Engineer: What is the target?

Analyst: An HPt domain-containing protein from Chitinophaga, possibly just one domain of it. The site of interest is a mostly helical surface with a short stretch of loop.

Engineer: The target sequence is: MISIPFDERLDTAILNRVYAGNAQYAEHIFAHYLEGIDQYLTQITVSMKNCDYKQGAITSHLLVNWMNGVGLTELQPILKTMEEQFQQGKKEDLPQSLAALTAAEKEKRPIVEAQHIRLQELLSMR

The starting nanobody is: QVQLQESGGGLVQAGGSLRLSCAASGSSITNSRVGWYRQAPGKQREFVAISWMGLPYYAGSVKGRFTISRDNAKNTVYLQMNSLEPEDTAVYYCNVILDGTEYWGQGTQVTVSA

Co-folded model of the target and the binder:
Amino acid sequence: MISIPFDERLDTAILNRVYAGNAQYAEHIFAHYLEGIDQYLTQITVSMKNCDYKQGAITSHLLVNWMNGVGLTELQPILKTMEEQFQQGKKEDLPQSLAALTAAEKEKRPIVEAQHIRLQELLSMR
Amino acid sequence: QVQLQESGGGLVQAGGSLRLSCAASGSSITNSRVGWYRQAPGKQREFVAISWMGLPYYAGSVKGRFTISRDNAKNTVYLQMNSLEPEDTAVYYCNVILDGTEYWGQGTQVTVSA
Repeated sequence: MISIPFDERLDTAILNRVYAGNAQYAEHIFAHYLEGIDQYLTQITVSMKNCDYKQGAITSHLLVNWMNGVGLTELQPILKTMEEQFQQGKKEDLPQSLAALTAAEKEKRPIVEAQHIRLQELLSMR
Repeated sequence: QVQLQESGGGLVQAGGSLRLSCAASGSSITNSRVGWYRQAPGKQREFVAISWMGLPYYAGSVKGRFTISRDNAKNTVYLQMNSLEPEDTAVYYCNVILDGTEYWGQGTQVTVSA
């Protein structure tokens, strides 16, 4: 069984539990995150602009799962706050929360990218 | 807390099909990693299928024959098993990871006769 070397700046406890050494699955999920994350951040932005609070809450809720998948569990509080703000129609608060989410994800994305490359390298050594 | 109950196991002839169900209660499993594992007599539990973020993944021995799916409205996970072989005989366990906590069902027996 291969031990997956996860970057310590990610939540390694959840990553080790979820993947349990399955590097192929981890690589698949990290690739999925990187391919899709901008679309979902755009979807939240559009939902806020259109006052589509039901869709905004749904997307915020689903993104908690996406952050867990790449070990960015520290972003969960922002997403849970945004989900509540959408559900309660607190449109004055949403721009600040979205800006915080976007800035935090932008800061962390290079770590996710580097981890994805590391997973691909691990798989190619086989 | 999440409670998982499997059903749909039984005896089937080789080449046949079964559909396993795993009903979850206690919490919604919409944002969870769901999966199926199996344990044959005298063997260690082995991975069969998982699905997370809408992306299924299968053990090589079942790829193309088994399909994992879920119905979030019914809070239920499924495993469609086609082209069953005697080597698929095992107790099948439903598995859910939700918010970092792992949950298991009690298992359902699948027996495939030659």

Analyst: Numbering runs sequentially along each chain, without an antibody scheme. All structures and effects on binding here are judgments from a model, not measurements.

Engineer: The first mutant is Y57N, in the binder's CDR2. What does the tyrosine touch?

Analyst: That is unknown, since the starting design has no reliable placement on the target. Predicted binding is weaker with asparagine. The mutant has no clear placement either, so contacts cannot explain it.

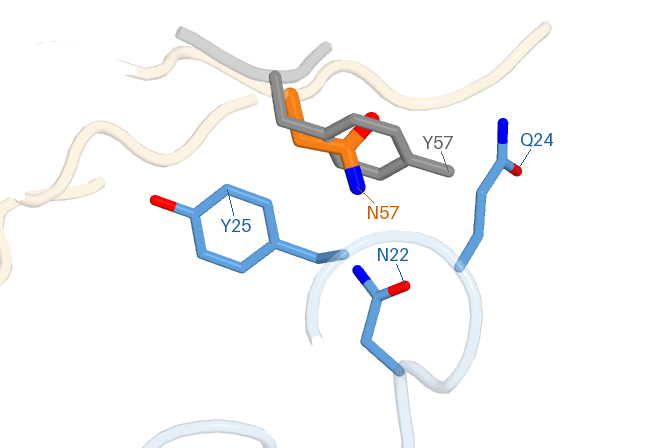
Y57N near target N22, Q24 and Y25, with the old side chain gray, the new one orange and target residues blue. These views use one predicted model apiece and draw its polar contacts as dashes; the discussion ignores those that don't recur across predictions.

Engineer: What about R33L in CDR1, where the arginine's partners are also unknown?

Analyst: The calculation disfavors it. The position loses its charge, but the complex stays too uncertain to say why that matters.

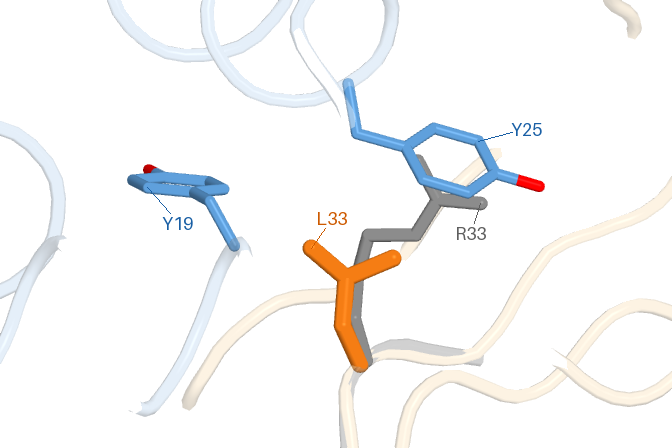
R33L with target Y19 and Y25.

Engineer: And I50W, replacing a CDR2 isoleucine with no assignable contacts?

Analyst: Predicted binding is improved, and a credible complex appears. Tryptophan lies against target N22 and Y25, where its broad ring probably supplies surface that isoleucine lacks. This becomes the working design.

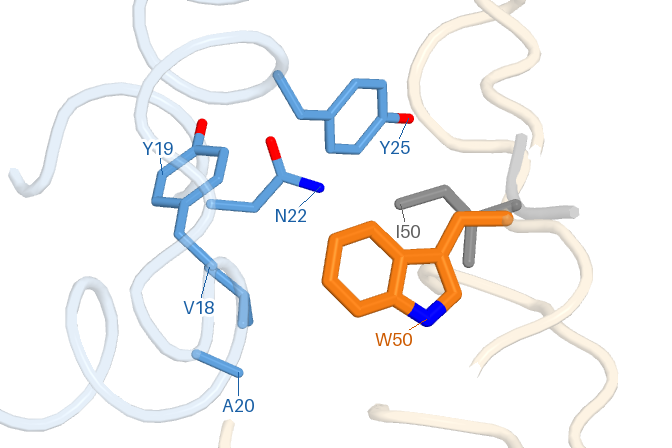
I50W with target V18, Y19, A20, N22 and Y25.

Engineer: Binder Y57 now rests on target N22, Q24 and Y25 and hydrogen-bonds to Q24. How does Y57D fare?

Analyst: Predicted binding is reduced, and the placement turns uncertain. A short, charged side chain probably cannot cover that patch as the aromatic ring does.

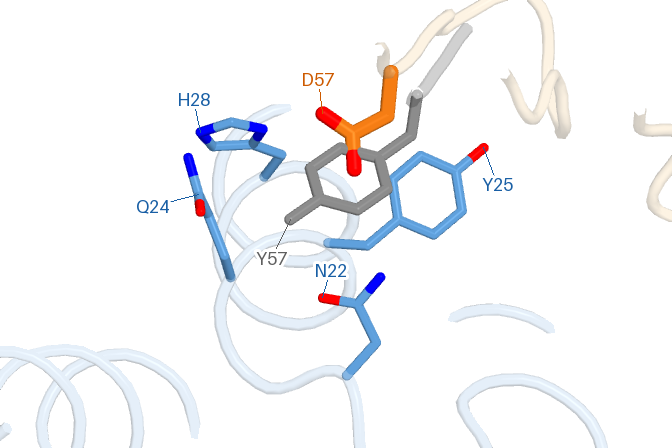
Y57D with target N22, Q24, Y25 and H28.

Engineer: In CDR3, G100 makes a backbone hydrogen bond to target R17. What does G100S do?

Analyst: Predicted binding is essentially unchanged. Serine keeps the bond, which needs no particular side chain, and binder R33 gains contact with target V18. The working design retains glycine.

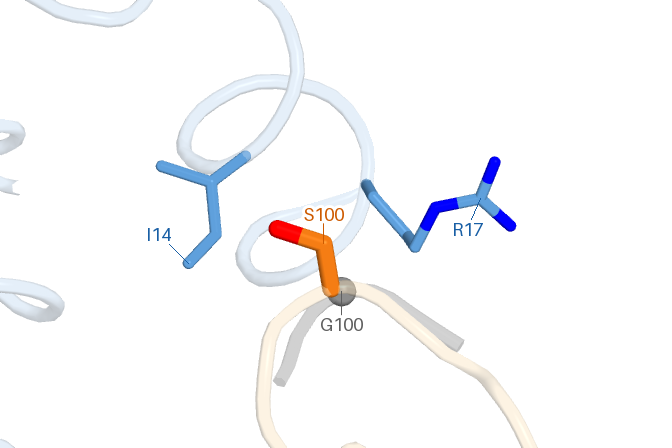
G100S with target I14 and R17.

Engineer: Next is W52H in CDR2. The tryptophan touches target V18, Y19, Y25, I29, N65, N68 and G69, hydrogen-bonding to N65 and, through its backbone, to Y25.

Analyst: Predicted binding stays about level, so histidine is not adopted. It keeps the backbone bond but packs only against Y25 and I29, while binder M53 picks up target Y33. Much of tryptophan's bulk seems dispensable.

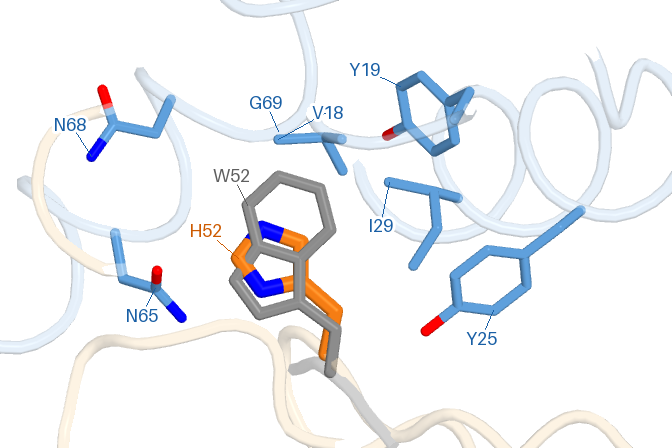
W52H with target V18, Y19, Y25, I29, N65, N68 and G69.

Engineer: Binder I97, in CDR3, sits against target R17 and V18. What happens with I97R?

Analyst: Predicted binding is far weaker, with no dependable arrangement of the two chains. The replacement likely sacrifices nonpolar packing and puts a positive charge beside the target's arginine.

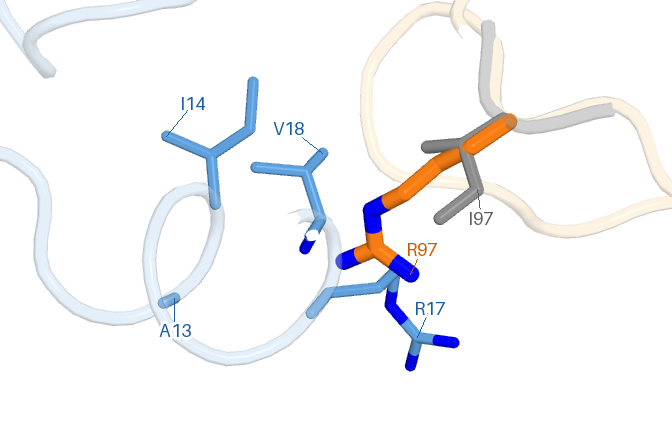
I97R with target A13, I14, R17 and V18.

Engineer: And I97Q, at that same contact with R17 and V18?

Analyst: It is predicted to diminish binding, though less severely. Glutamine still touches target V18 and hydrogen-bonds to the backbone of R17, but that apparently does not make up for isoleucine's hydrophobic fit.

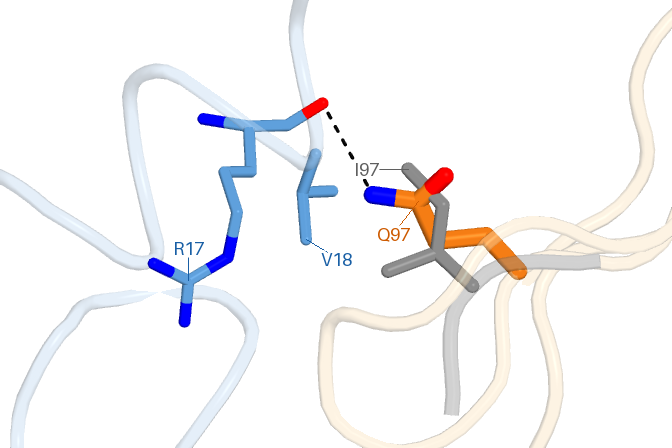
I97Q with target R17 and V18.

Engineer: What about W50Y, changing the ring that lies on target N22 and Y25?

Analyst: The calculation strongly disfavors it, and the placement becomes doubtful. With isoleucine also inferior, the position seems to need tryptophan's size and shape, beyond simply being aromatic or nonpolar.

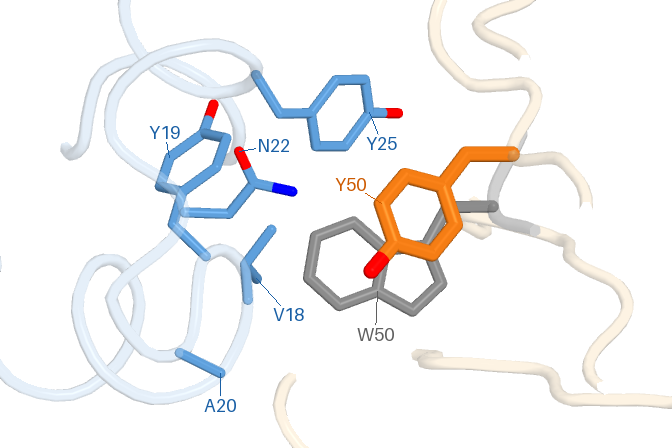
W50Y with target V18, Y19, A20, N22 and Y25.

Engineer: Y57G removes the side chain that meets target N22, Q24 and Y25. What follows?

Analyst: Predicted binding is sharply reduced, and no convincing complex remains. Like asparagine and aspartate, glycine probably fails to replace the ring's packing, and it may also loosen the loop.

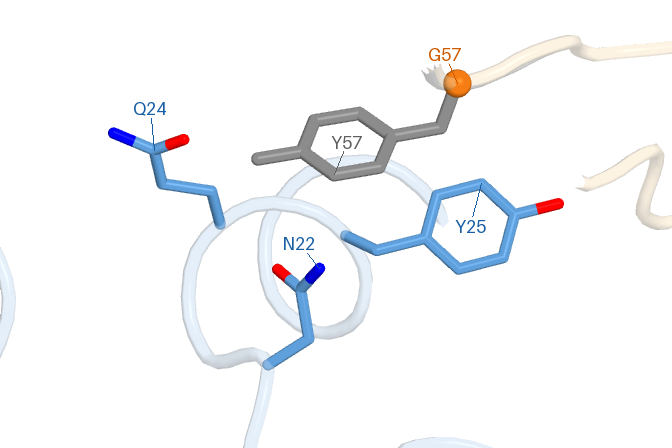
Y57G with target N22, Q24 and Y25.

Engineer: Binder R33 hydrogen-bonds to the backbone of target V18. How does R33K compare?

Analyst: Predicted binding is much weaker, and the binder's position is uncertain. Lysine preserves the charge, so arginine's reach and flat hydrogen-bonding group are probably what count.

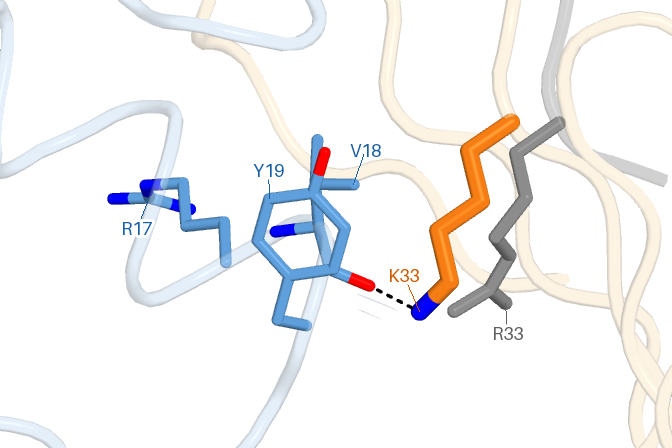
R33K with target R17, V18 and Y19.

Engineer: In CDR1, N31 touches target N65 and hydrogen-bonds to the side chain and backbone of H61. What about N31D?

Analyst: Predicted binding is reduced, leaving no trustworthy placement. Aspartate has a similar shape but cannot donate a hydrogen bond, and its charge may be costly to bury here.

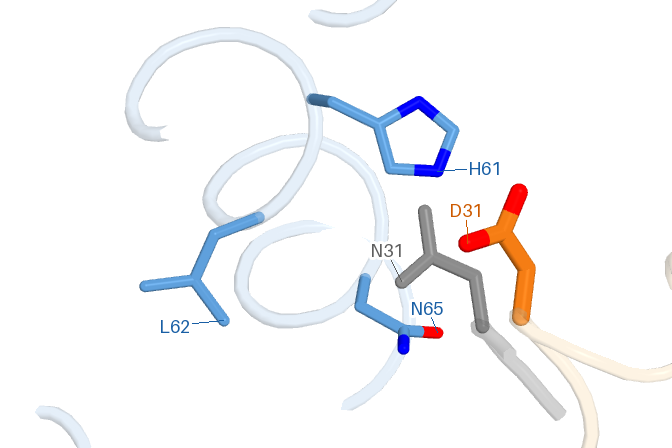
N31D with target H61, L62 and N65.

Engineer: Then W52F, replacing the tryptophan that spans target V18, Y19, Y25, I29, N65, N68 and G69?

Analyst: This is predicted to boost binding. Phenylalanine keeps V18, Y25, I29, N65, G69 and the backbone bond to Y25, though the hydrogen bond to N65 goes. A medium-sized nonpolar group may fit better than bulky tryptophan or polar histidine. The working design now carries I50W and W52F.

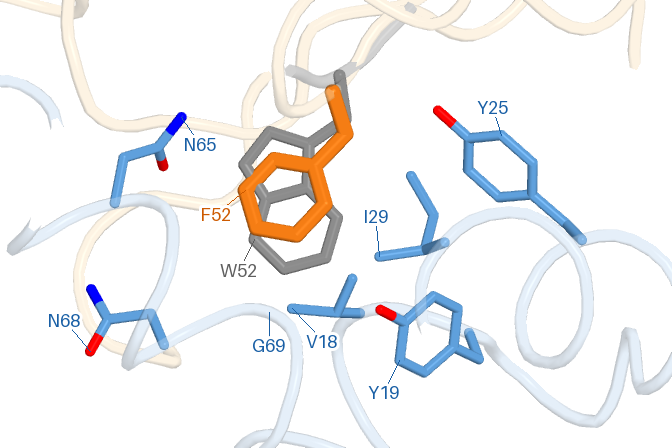
W52F with target V18, Y19, Y25, I29, N65, N68 and G69.

Engineer: With F52 against target V18, Y25, I29, N65 and G69, what does F52M do?

Analyst: Predicted binding barely moves. Methionine trades target N65 for Y19 and holds the rest, including the backbone bond, suggesting that a ring is optional. Phenylalanine stays.

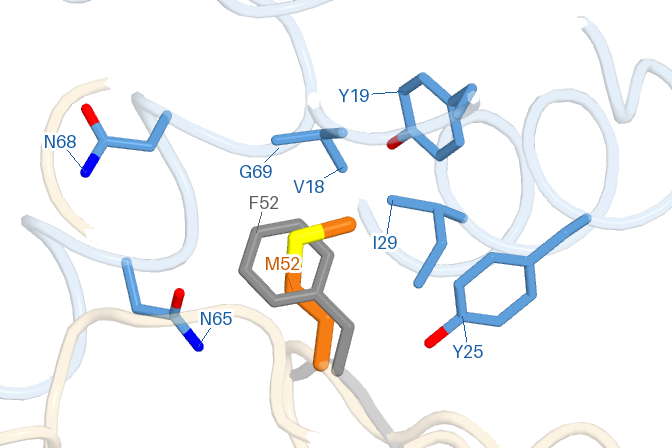
F52M with target V18, Y19, Y25, I29, N65, N68 and G69.

Engineer: Binder N31 now contacts target H61 and N65 and bonds to the H61 backbone. What about N31G?

Analyst: Predicted binding is much stronger, and G31 joins the working design. Glycine only grazes target L62 and N65. However, binder S28 now rests on target H61 and makes a backbone hydrogen bond with it, while binder D99 reaches target V64. Removing the side chain probably lets its neighbors settle closer.

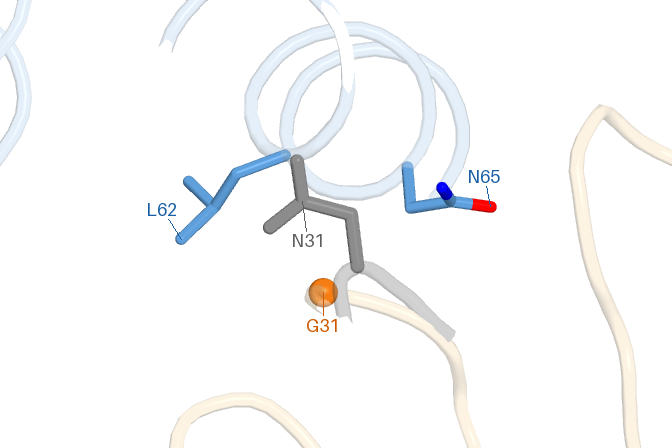
N31G with target L62 and N65.

Engineer: And G31H, where glycine lightly brushes target L62 and N65?

Analyst: It is heavily disfavored by the calculation. Histidine packs against target H61, L62 and N65, and binder Y57 gains a hydrogen bond to target Q24. But binder S28 loses target H61, and binder T30 loses target L62. A side chain here seems to displace more useful contacts.

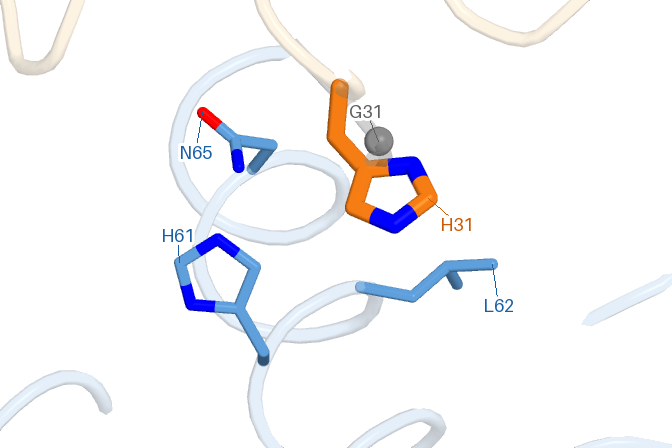
G31H with target H61, L62 and N65.

Engineer: How does R33L fare in the present working design, where arginine bonds to the backbone of target V18?

Analyst: Predicted binding is greatly reduced, and the complex is no longer well defined. Leucine's side chain cannot form that bond, which fits the inference from lysine that arginine's geometry matters.

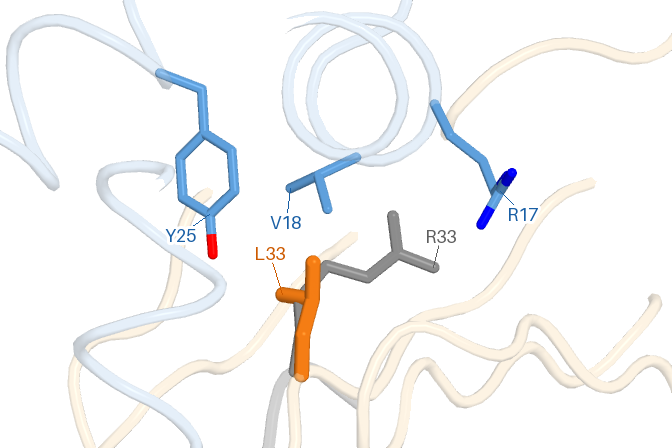
R33L with target R17, V18 and Y25.

Engineer: Which design is best overall?

Analyst: The one combining N31G, I50W and W52F, with a confidently modelled interface and far stronger predicted binding than the start.

Its sequence is: QVQLQESGGGLVQAGGSLRLSCAASGSSITGSRVGWYRQAPGKQREFVAWSFMGLPYYAGSVKGRFTISRDNAKNTVYLQMNSLEPEDTAVYYCNVILDGTEYWGQGTQVTVSA

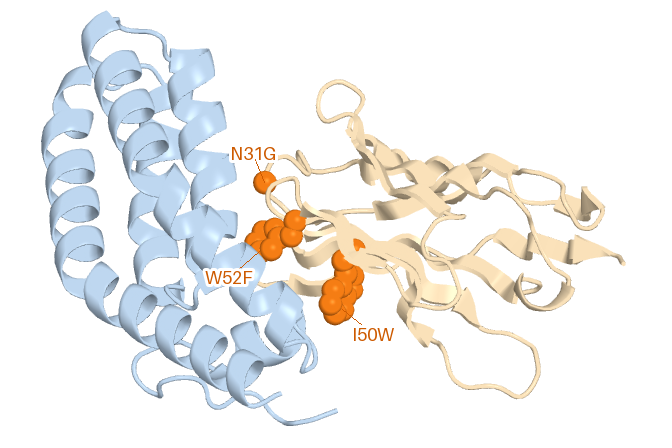
The final complex, with the target pale blue, the binder pale orange and side chains that differ from the start as orange spheres.

Engineer: So what does this target want from a binder?

Analyst: The predictions favor broad aromatic cover around target N22 and Y25, from binder W50 and Y57. Binder position 52 suits a medium-sized nonpolar residue, phenylalanine or methionine, against target V18, Y25 and I29. Beside target R17 and V18, they favor hydrophobic isoleucine at binder position 97 and arginine at 33. Glycine is preferred at 31, apparently making room for binder S28 and T30 to meet target H61 and L62, while 100 accepts glycine or serine.

Binder M53 and L55 also pack around target I29 and H32, and binder D99 hydrogen-bonds to target N65 and forms a salt bridge with K80, though no replacement tests them. The calculations argue against smaller residues at binder positions 50 and 57, polar or positive ones at 97, lysine or leucine at 33, and added bulk or negative charge at 31.